# Substitutions in a minibinder against rice sulfhydryl oxidase 1

The target was the ERV/ALR sulfhydryl oxidase domain of sulfhydryl oxidase 1 from Oryza sativa subsp. japonica.

Target sequence: SKSETRGFSCGLWVLMHSLTVRIGDGESQSTFTSICDFIHNFFICEECRKHFYEMCSSVSAPFRTARELSLWLWSTHNKVNMRLMKEEKDMGTGDPLFPKVTW

Starting binder sequence: DVELFEAIIDFFEVIEEKNMNPSKAFYLIKAIYKLLEELAPESKKEFRKIRKLLKKLKKSKDKKEGKEIIKNMKKLAKKIAKKWKKRHGV

Modelled complex:
Amino acid sequence: SKSETRGFSCGLWVLMHSLTVRIGDGESQSTFTSICDFIHNFFICEECRKHFYEMCSSVSAPFRTARELSLWLWSTHNKVNMRLMKEEKDMGTGDPLFPKVTW
Amino acid sequence: DVELFEAIIDFFEVIEEKNMNPSKAFYLIKAIYKLLEELAPESKKEFRKIRKLLKKLKKSKDKKEGKEIIKNMKKLAKKIAKKWKKRHGV
């Protein structure tokens, strides 16, 4: 039951977004790889890991700047939020679950 | 920024519990401590210890060694957070 509560929290999103705005440009690619590896290896939600891995794999070019990485992470965060909102509607509930961090 | 300190501690707990070499997260841990040093510059002794631990983590080839390093880093992050909270009346 503990493992079920270890999904990607709002705090972890805040942490990762805070990192991407403070790293140097030369650190962008290694940080991207580390974020992807962290979520892929440490995140407990299997479906979330699969979706995040697909989004990581769709990156066609190395990140050269921290800004490029930050924009990718923001876009990815929004895609995760949109998927979660759709799943709540498909289940027939009235209220979407939303982490509201937009950037 | 109490929430950010809590997120950092949770991050280390997640790494500590998984069966894998924490050195795989080295660059993320390094970036986290750079952020933490900007937030809490008063913890100079703790950051000196963290920099030594980061060097060991980068070279670590053994999961047990890596996890011991993470355990020590987590203890230091807790000390930094406690000192920060005292200074800011939280």

All structures and outcomes reported here come from computed predictions, not from measurements.

## Helix 2 and the supporting scaffold

Swapping in His88→Asn left predicted binding about equal to that of the starting binder, which remained the current lead. Neither side chain made a stable target contact from this position in binder helix 4.

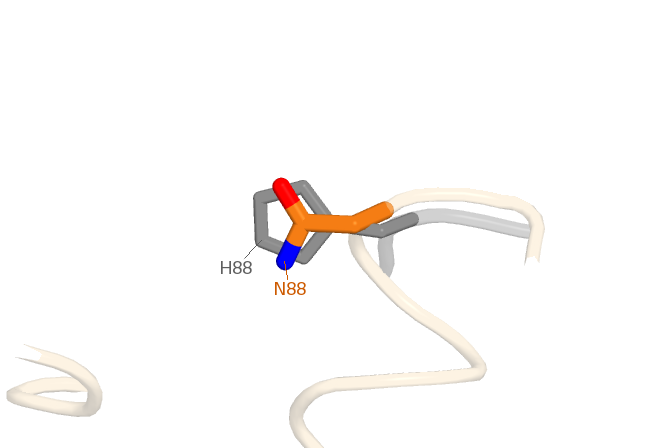
His88→Asn, with the old side chain gray and the new one orange; target residues, blue in the close-ups, are too distant to appear here. Only one of the repeated predictions is pictured each time, with dashes for its possible hydrogen bonds; the discussion ignores those that don't recur across predictions.

The binder with Ile32→Trp was a weaker predicted hit than the current lead. In helix 2, Ile32 had rested against target Leu15 and Leu19, whereas the tryptophan design could not be placed reliably on the target. The indole was probably too bulky for this aliphatic patch.

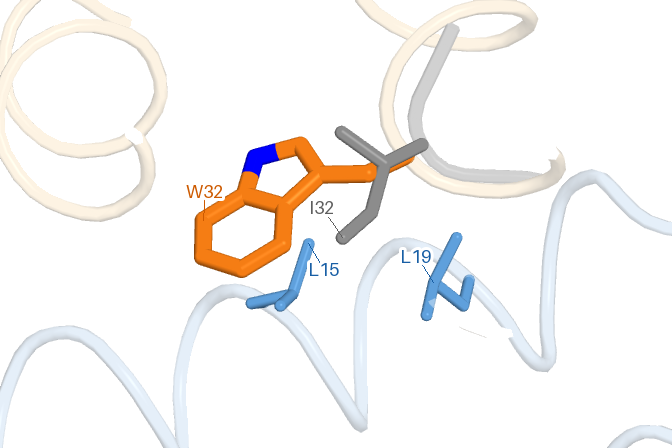
Ile32→Trp, with target Leu15 and Leu19.

For the Pro41→Gly design, modelled binding was on par with the current lead. This binder loop position had no lasting target contact in either form. Elsewhere, binder Leu4 and Ala7 changed partners, and binder Asp1 replaced Glu38 in a salt bridge to target Arg22.

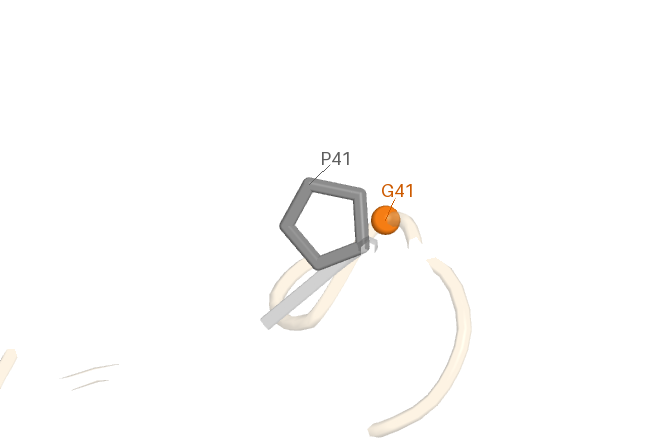
Pro41→Gly, with no target residue near enough to draw.

Applied to the current lead, Leu28→Ser + Glu38→Gln disfavored predicted binding. In helix 2, Leu28 had contacted target Phe38 and Glu38 had paired with target Arg22, but the new design gave no dependable bound model. Loss of hydrophobic surface, of charge pairing, or of both could have been responsible.

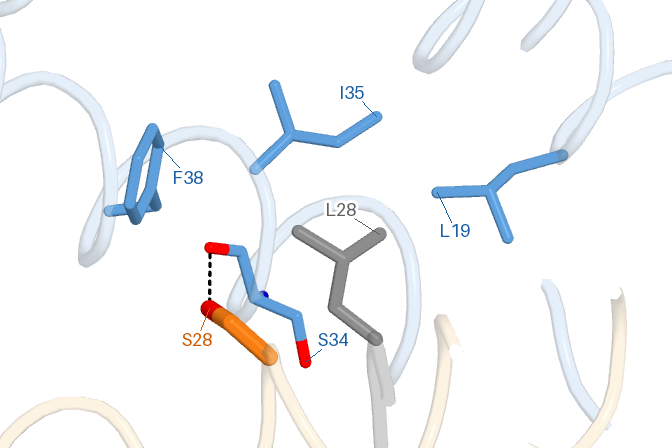
Leu28→Ser, with target Leu19, Ser34, Ile35 and Phe38.

## Along helix 1

Lys18→Arg appeared to improve computed binding slightly and was carried forward. Lysine had lain against target Phe42. Arginine kept that contact, reached target Ile44 and hydrogen-bonded to the backbone of target Asn41. Its broad guanidinium group may have suited this spot, although the nearby positive charge of target Arg49 could have limited the benefit.

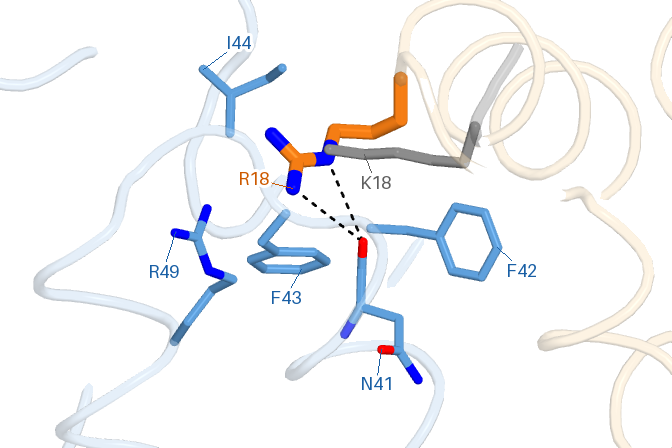
Lys18→Arg, with target Asn41, Phe42, Ile44 and Arg49.

Carrying Leu4→Gln + Phe11→Met, the binder was essentially unchanged in predicted binding, and the pair was not retained. Position 4 traded hydrophobic contact with target Leu15 for a hydrogen bond to target Ser18. Met11 preserved the phenylalanine's contacts with target Leu15 and Phe38 but not Leu12. A flexible hydrophobic residue may have sufficed there, or the two substitutions may have offset each other.

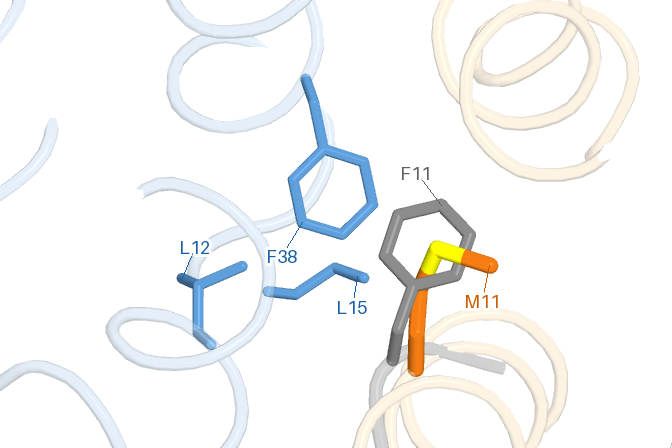
Phe11→Met, with target Leu12, Leu15 and Phe38.

Swapping in Asp10→Glu gave a slightly stronger predicted binder, which became the current lead. Aspartate had only grazed target Gly11, whereas glutamate hydrogen-bonded to Ser9 in a target loop. The extra methylene plausibly brought the carboxylate within reach.

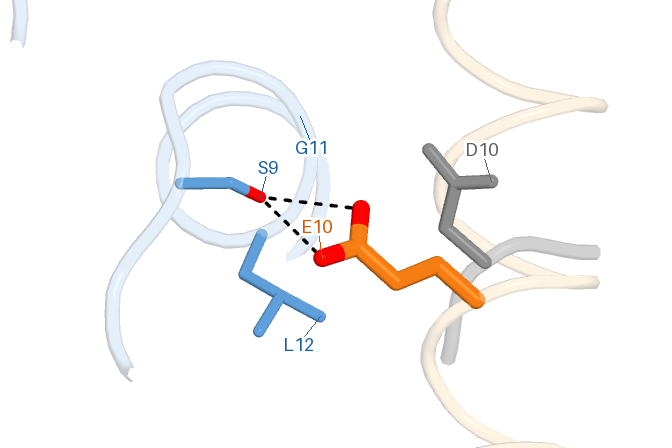
Asp10→Glu, with target Ser9, Gly11 and Leu12.

The binder with Val14→Tyr was modelled as a weaker hit than the current lead. Tyrosine kept valine's contacts with target Phe38 and Phe42, added target Phe8 and Ile44, and formed hydrogen bonds to the target backbone. However, binder Glu10 lost its bond to target Ser9, and binder Leu28 left target Ser34. Accommodating the large ring may have disturbed the surrounding fit.

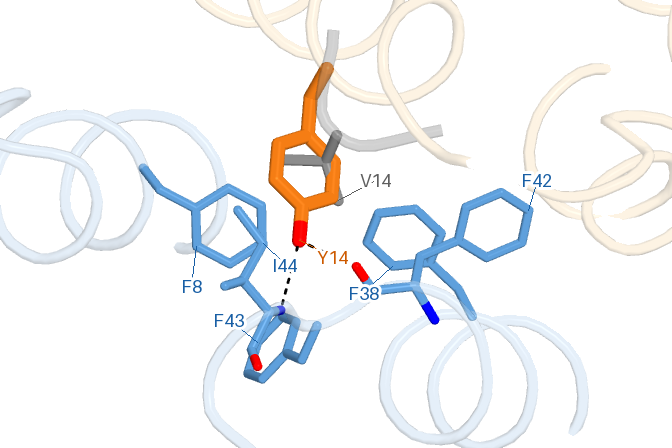
Val14→Tyr, with target Phe8, Phe38, Phe42 and Ile44.

For the Arg18→Lys reversal, predicted binding was on par with the current lead, so arginine stayed. Lysine gave up target Asn41 and Ile44 but still touched target Phe42 and hydrogen-bonded to its backbone. Arginine's earlier advantage thus seemed small and dependent on context.

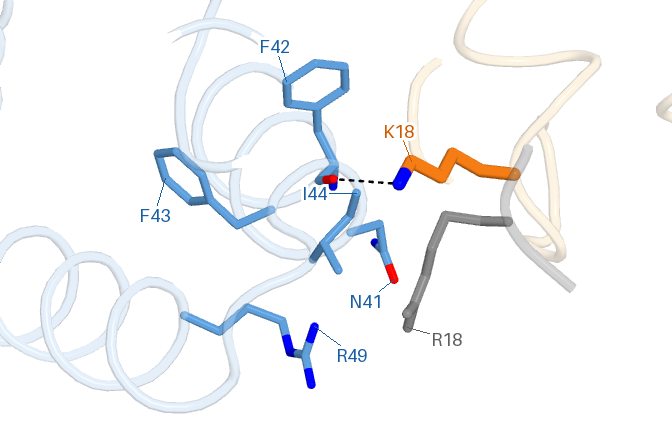
Arg18→Lys, with target Asn41, Phe42, Ile44 and Arg49.

## Helix 4 and the interface edge

Applied to the current lead, Ile70→Val was neutral for computed binding and was not kept. Neither residue engaged the target consistently from helix 4, and a new hydrogen bond between binder Glu10 and target Ser1 brought no evident benefit.

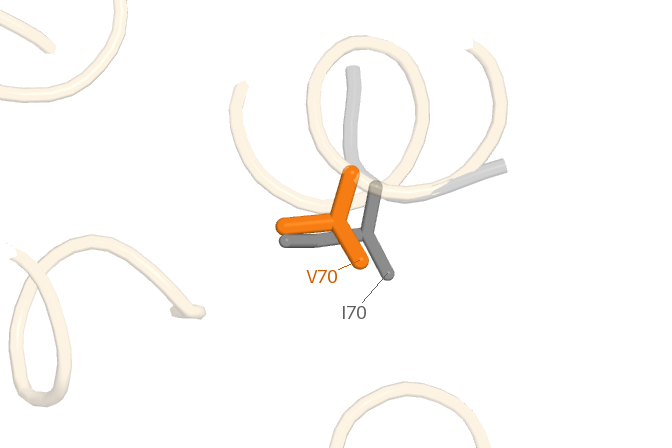
Ile70→Val, with no target residue near enough to draw.

Ala7→Tyr appeared to have little effect on predicted binding, and alanine was retained. Alanine had sat against target Gly11, while tyrosine also reached target Lys2 and Val14. Binder Met20 and Leu28 meanwhile lost touch with target Phe42 and Ser34, respectively, which may have cancelled any gain.

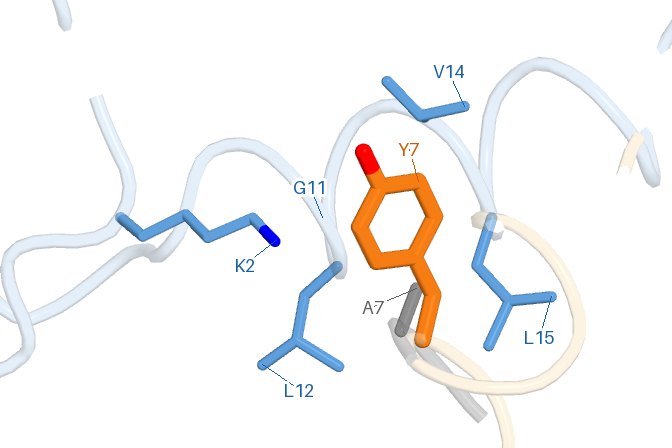
Ala7→Tyr, with target Lys2, Gly11 and Val14.

## Around target Phe38 and Phe42

Carrying Val14→Ala + Ala25→Gln, the binder was impaired in predicted binding relative to the current lead. Ala14 still touched target Phe38 and Phe42, while position 25 in helix 2 moved from target Phe42 to Phe38. Binder Phe11 also lost target Leu15. Alanine may have filled the space at position 14 less well than valine, but this design did not separate the two substitutions.

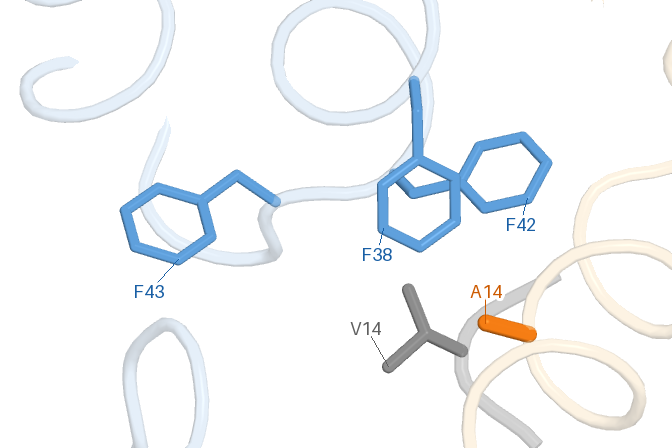
Val14→Ala, with target Phe38, Phe42 and Phe43.

Swapping in Phe11→Trp left a weaker predicted binder. Phenylalanine had nestled against target Leu15 and Phe38, but with tryptophan the bound arrangement was uncertain. Since methionine had been tolerated in a paired design, excess bulk was a likely explanation.

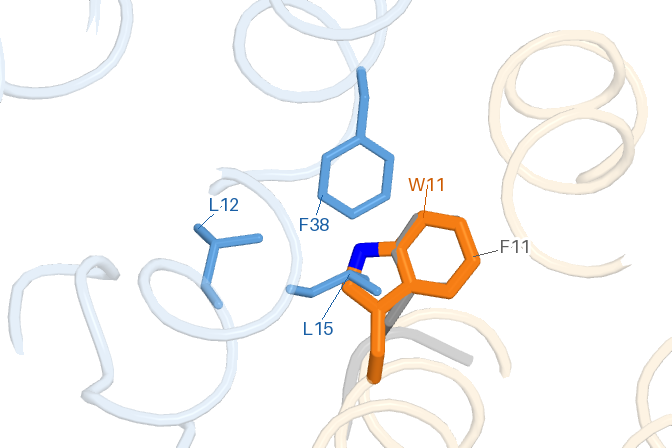
Phe11→Trp, with target Leu12, Leu15 and Phe38.

The binder with Arg18→His was a weaker computed hit than the current lead. Histidine touched target Phe42 and Trp103 but lost arginine's contact with target Ile44 and its bond to the Asn41 backbone. Being shorter and mostly uncharged, it was perhaps less able than arginine or lysine to engage backbone carbonyls there.

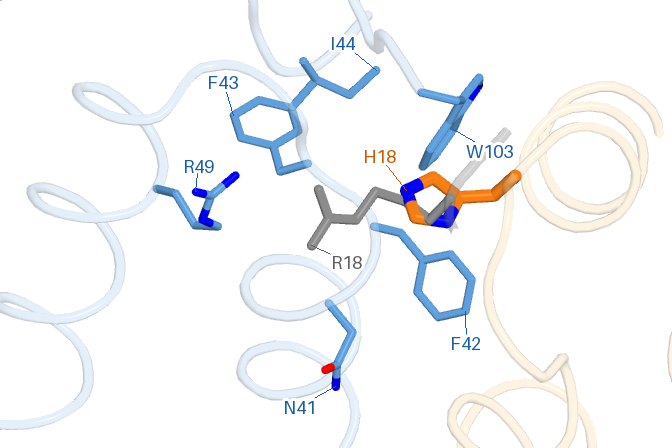
Arg18→His, with target Asn41, Phe42, Ile44 and Trp103.

## Helix 2 opposite target Ser34

For the Leu28→Phe design, predicted binding was weaker than that of the current lead. The ring kept leucine's contacts with target Ser34, Ile35 and Phe38 and extended to target Leu15 and Leu19. Binder Ile32 lost target Leu19, however, and binder Glu10 lost its bond to target Ser9. The larger residue may have gained its contacts at a neighbor's expense.

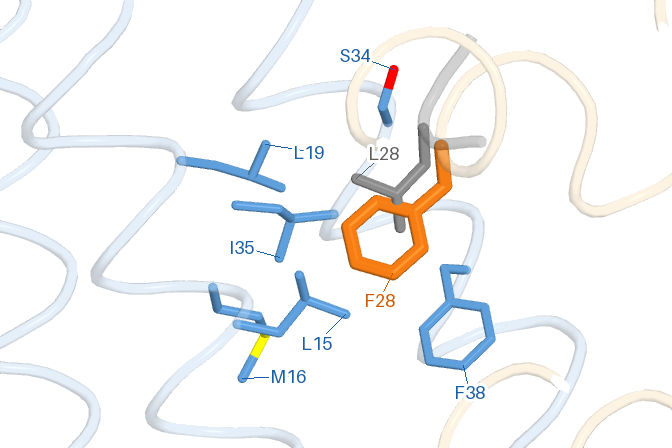
Leu28→Phe, with target Leu15, Leu19, Ser34, Ile35 and Phe38.

Applied to the current lead, Ala25→Gln + Phe47→Leu strongly favored predicted binding, and both substitutions were carried forward. Ala25 had touched target Phe42. Gln25 instead lay against target Ser34 and Phe38, hydrogen-bonding to the Ser34 backbone and to target Asp37. Its amide offered polar partners that a methyl group could not. These bonds had been absent when Gln25 accompanied Ala14, suggesting that they depended on the surrounding fit. Binder position 47, in helix 3, had no persistent target contact before or after.

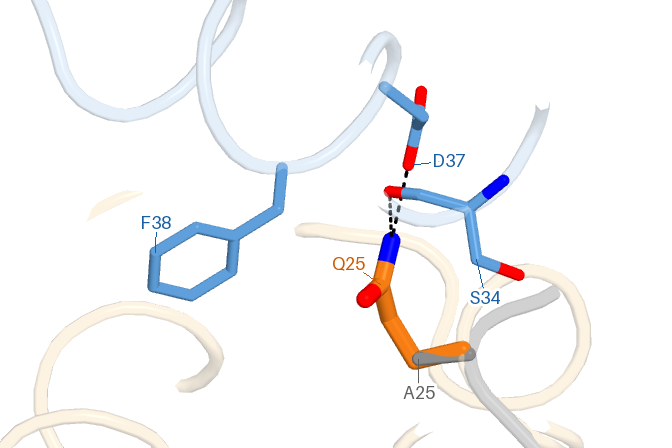
Ala25→Gln, with the old binder overlaid on the new pose beside target Ser34, Asp37 and Phe38.

Gln25→Ala appeared to impair modelled binding severely, so glutamine stayed. Alanine merely brushed target Ser34, without the hydrogen bonds or the contact with target Phe38. Because binder Leu47 was still present, this reversal isolated Gln25 as necessary for the large gain, while leaving open whether Leu47 assisted it.

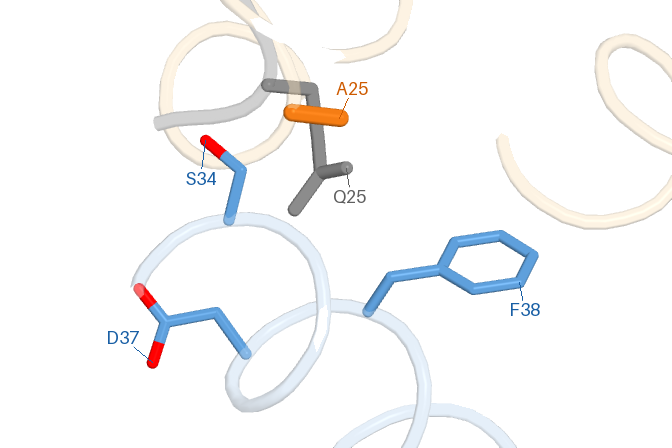
Gln25→Ala, with target Ser34, Asp37 and Phe38.

## The whole interface

The best design overall carried Asp10→Glu + Lys18→Arg + Ala25→Gln + Phe47→Leu. Its predicted binding was far better than that of the starting binder, and its interface was modelled with confidence.

Final binder sequence: DVELFEAIIEFFEVIEERNMNPSKQFYLIKAIYKLLEELAPESKKELRKIRKLLKKLKKSKDKKEGKEIIKNMKKLAKKIAKKWKKRHGV

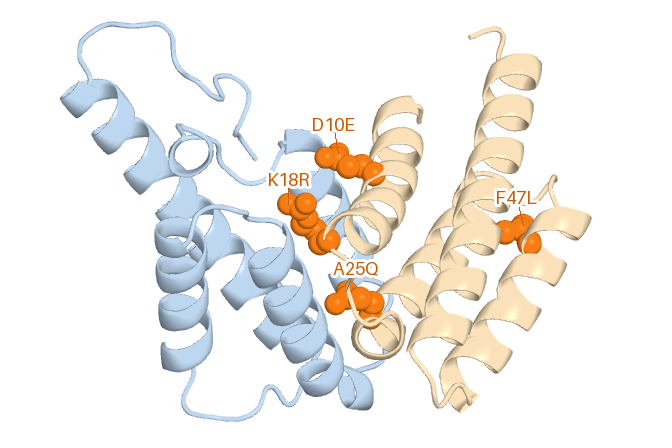
The final complex, with the target pale blue, the binder pale orange and the side chains that differ from the start as orange spheres.

The predictions favored a binder whose first two helices covered target Leu15, Leu19, Phe38 and Phe42 with closely fitting hydrophobic residues: Phe11 (or possibly methionine), Val14, Leu28 and Ile32. The clearest polar preference was for binder Gln25, bonded to target Ser34 and Asp37. Smaller preferences were for a long basic residue at binder position 18 and glutamate at position 10, although the latter's bond to target Ser9 was absent from the final model. In that model, binder Lys30 and Glu38 formed salt bridges with target Glu27 and Arg22, respectively, but neither was tested alone.

The predictions disfavored larger aromatic residues at binder positions 11, 14, 28 and 32, even where these added contacts, as well as histidine at position 18 and alanine at position 25. Designs that shrank position 14 or 28 also fared worse, though each carried a second substitution. Single substitutions away from the interface made little difference.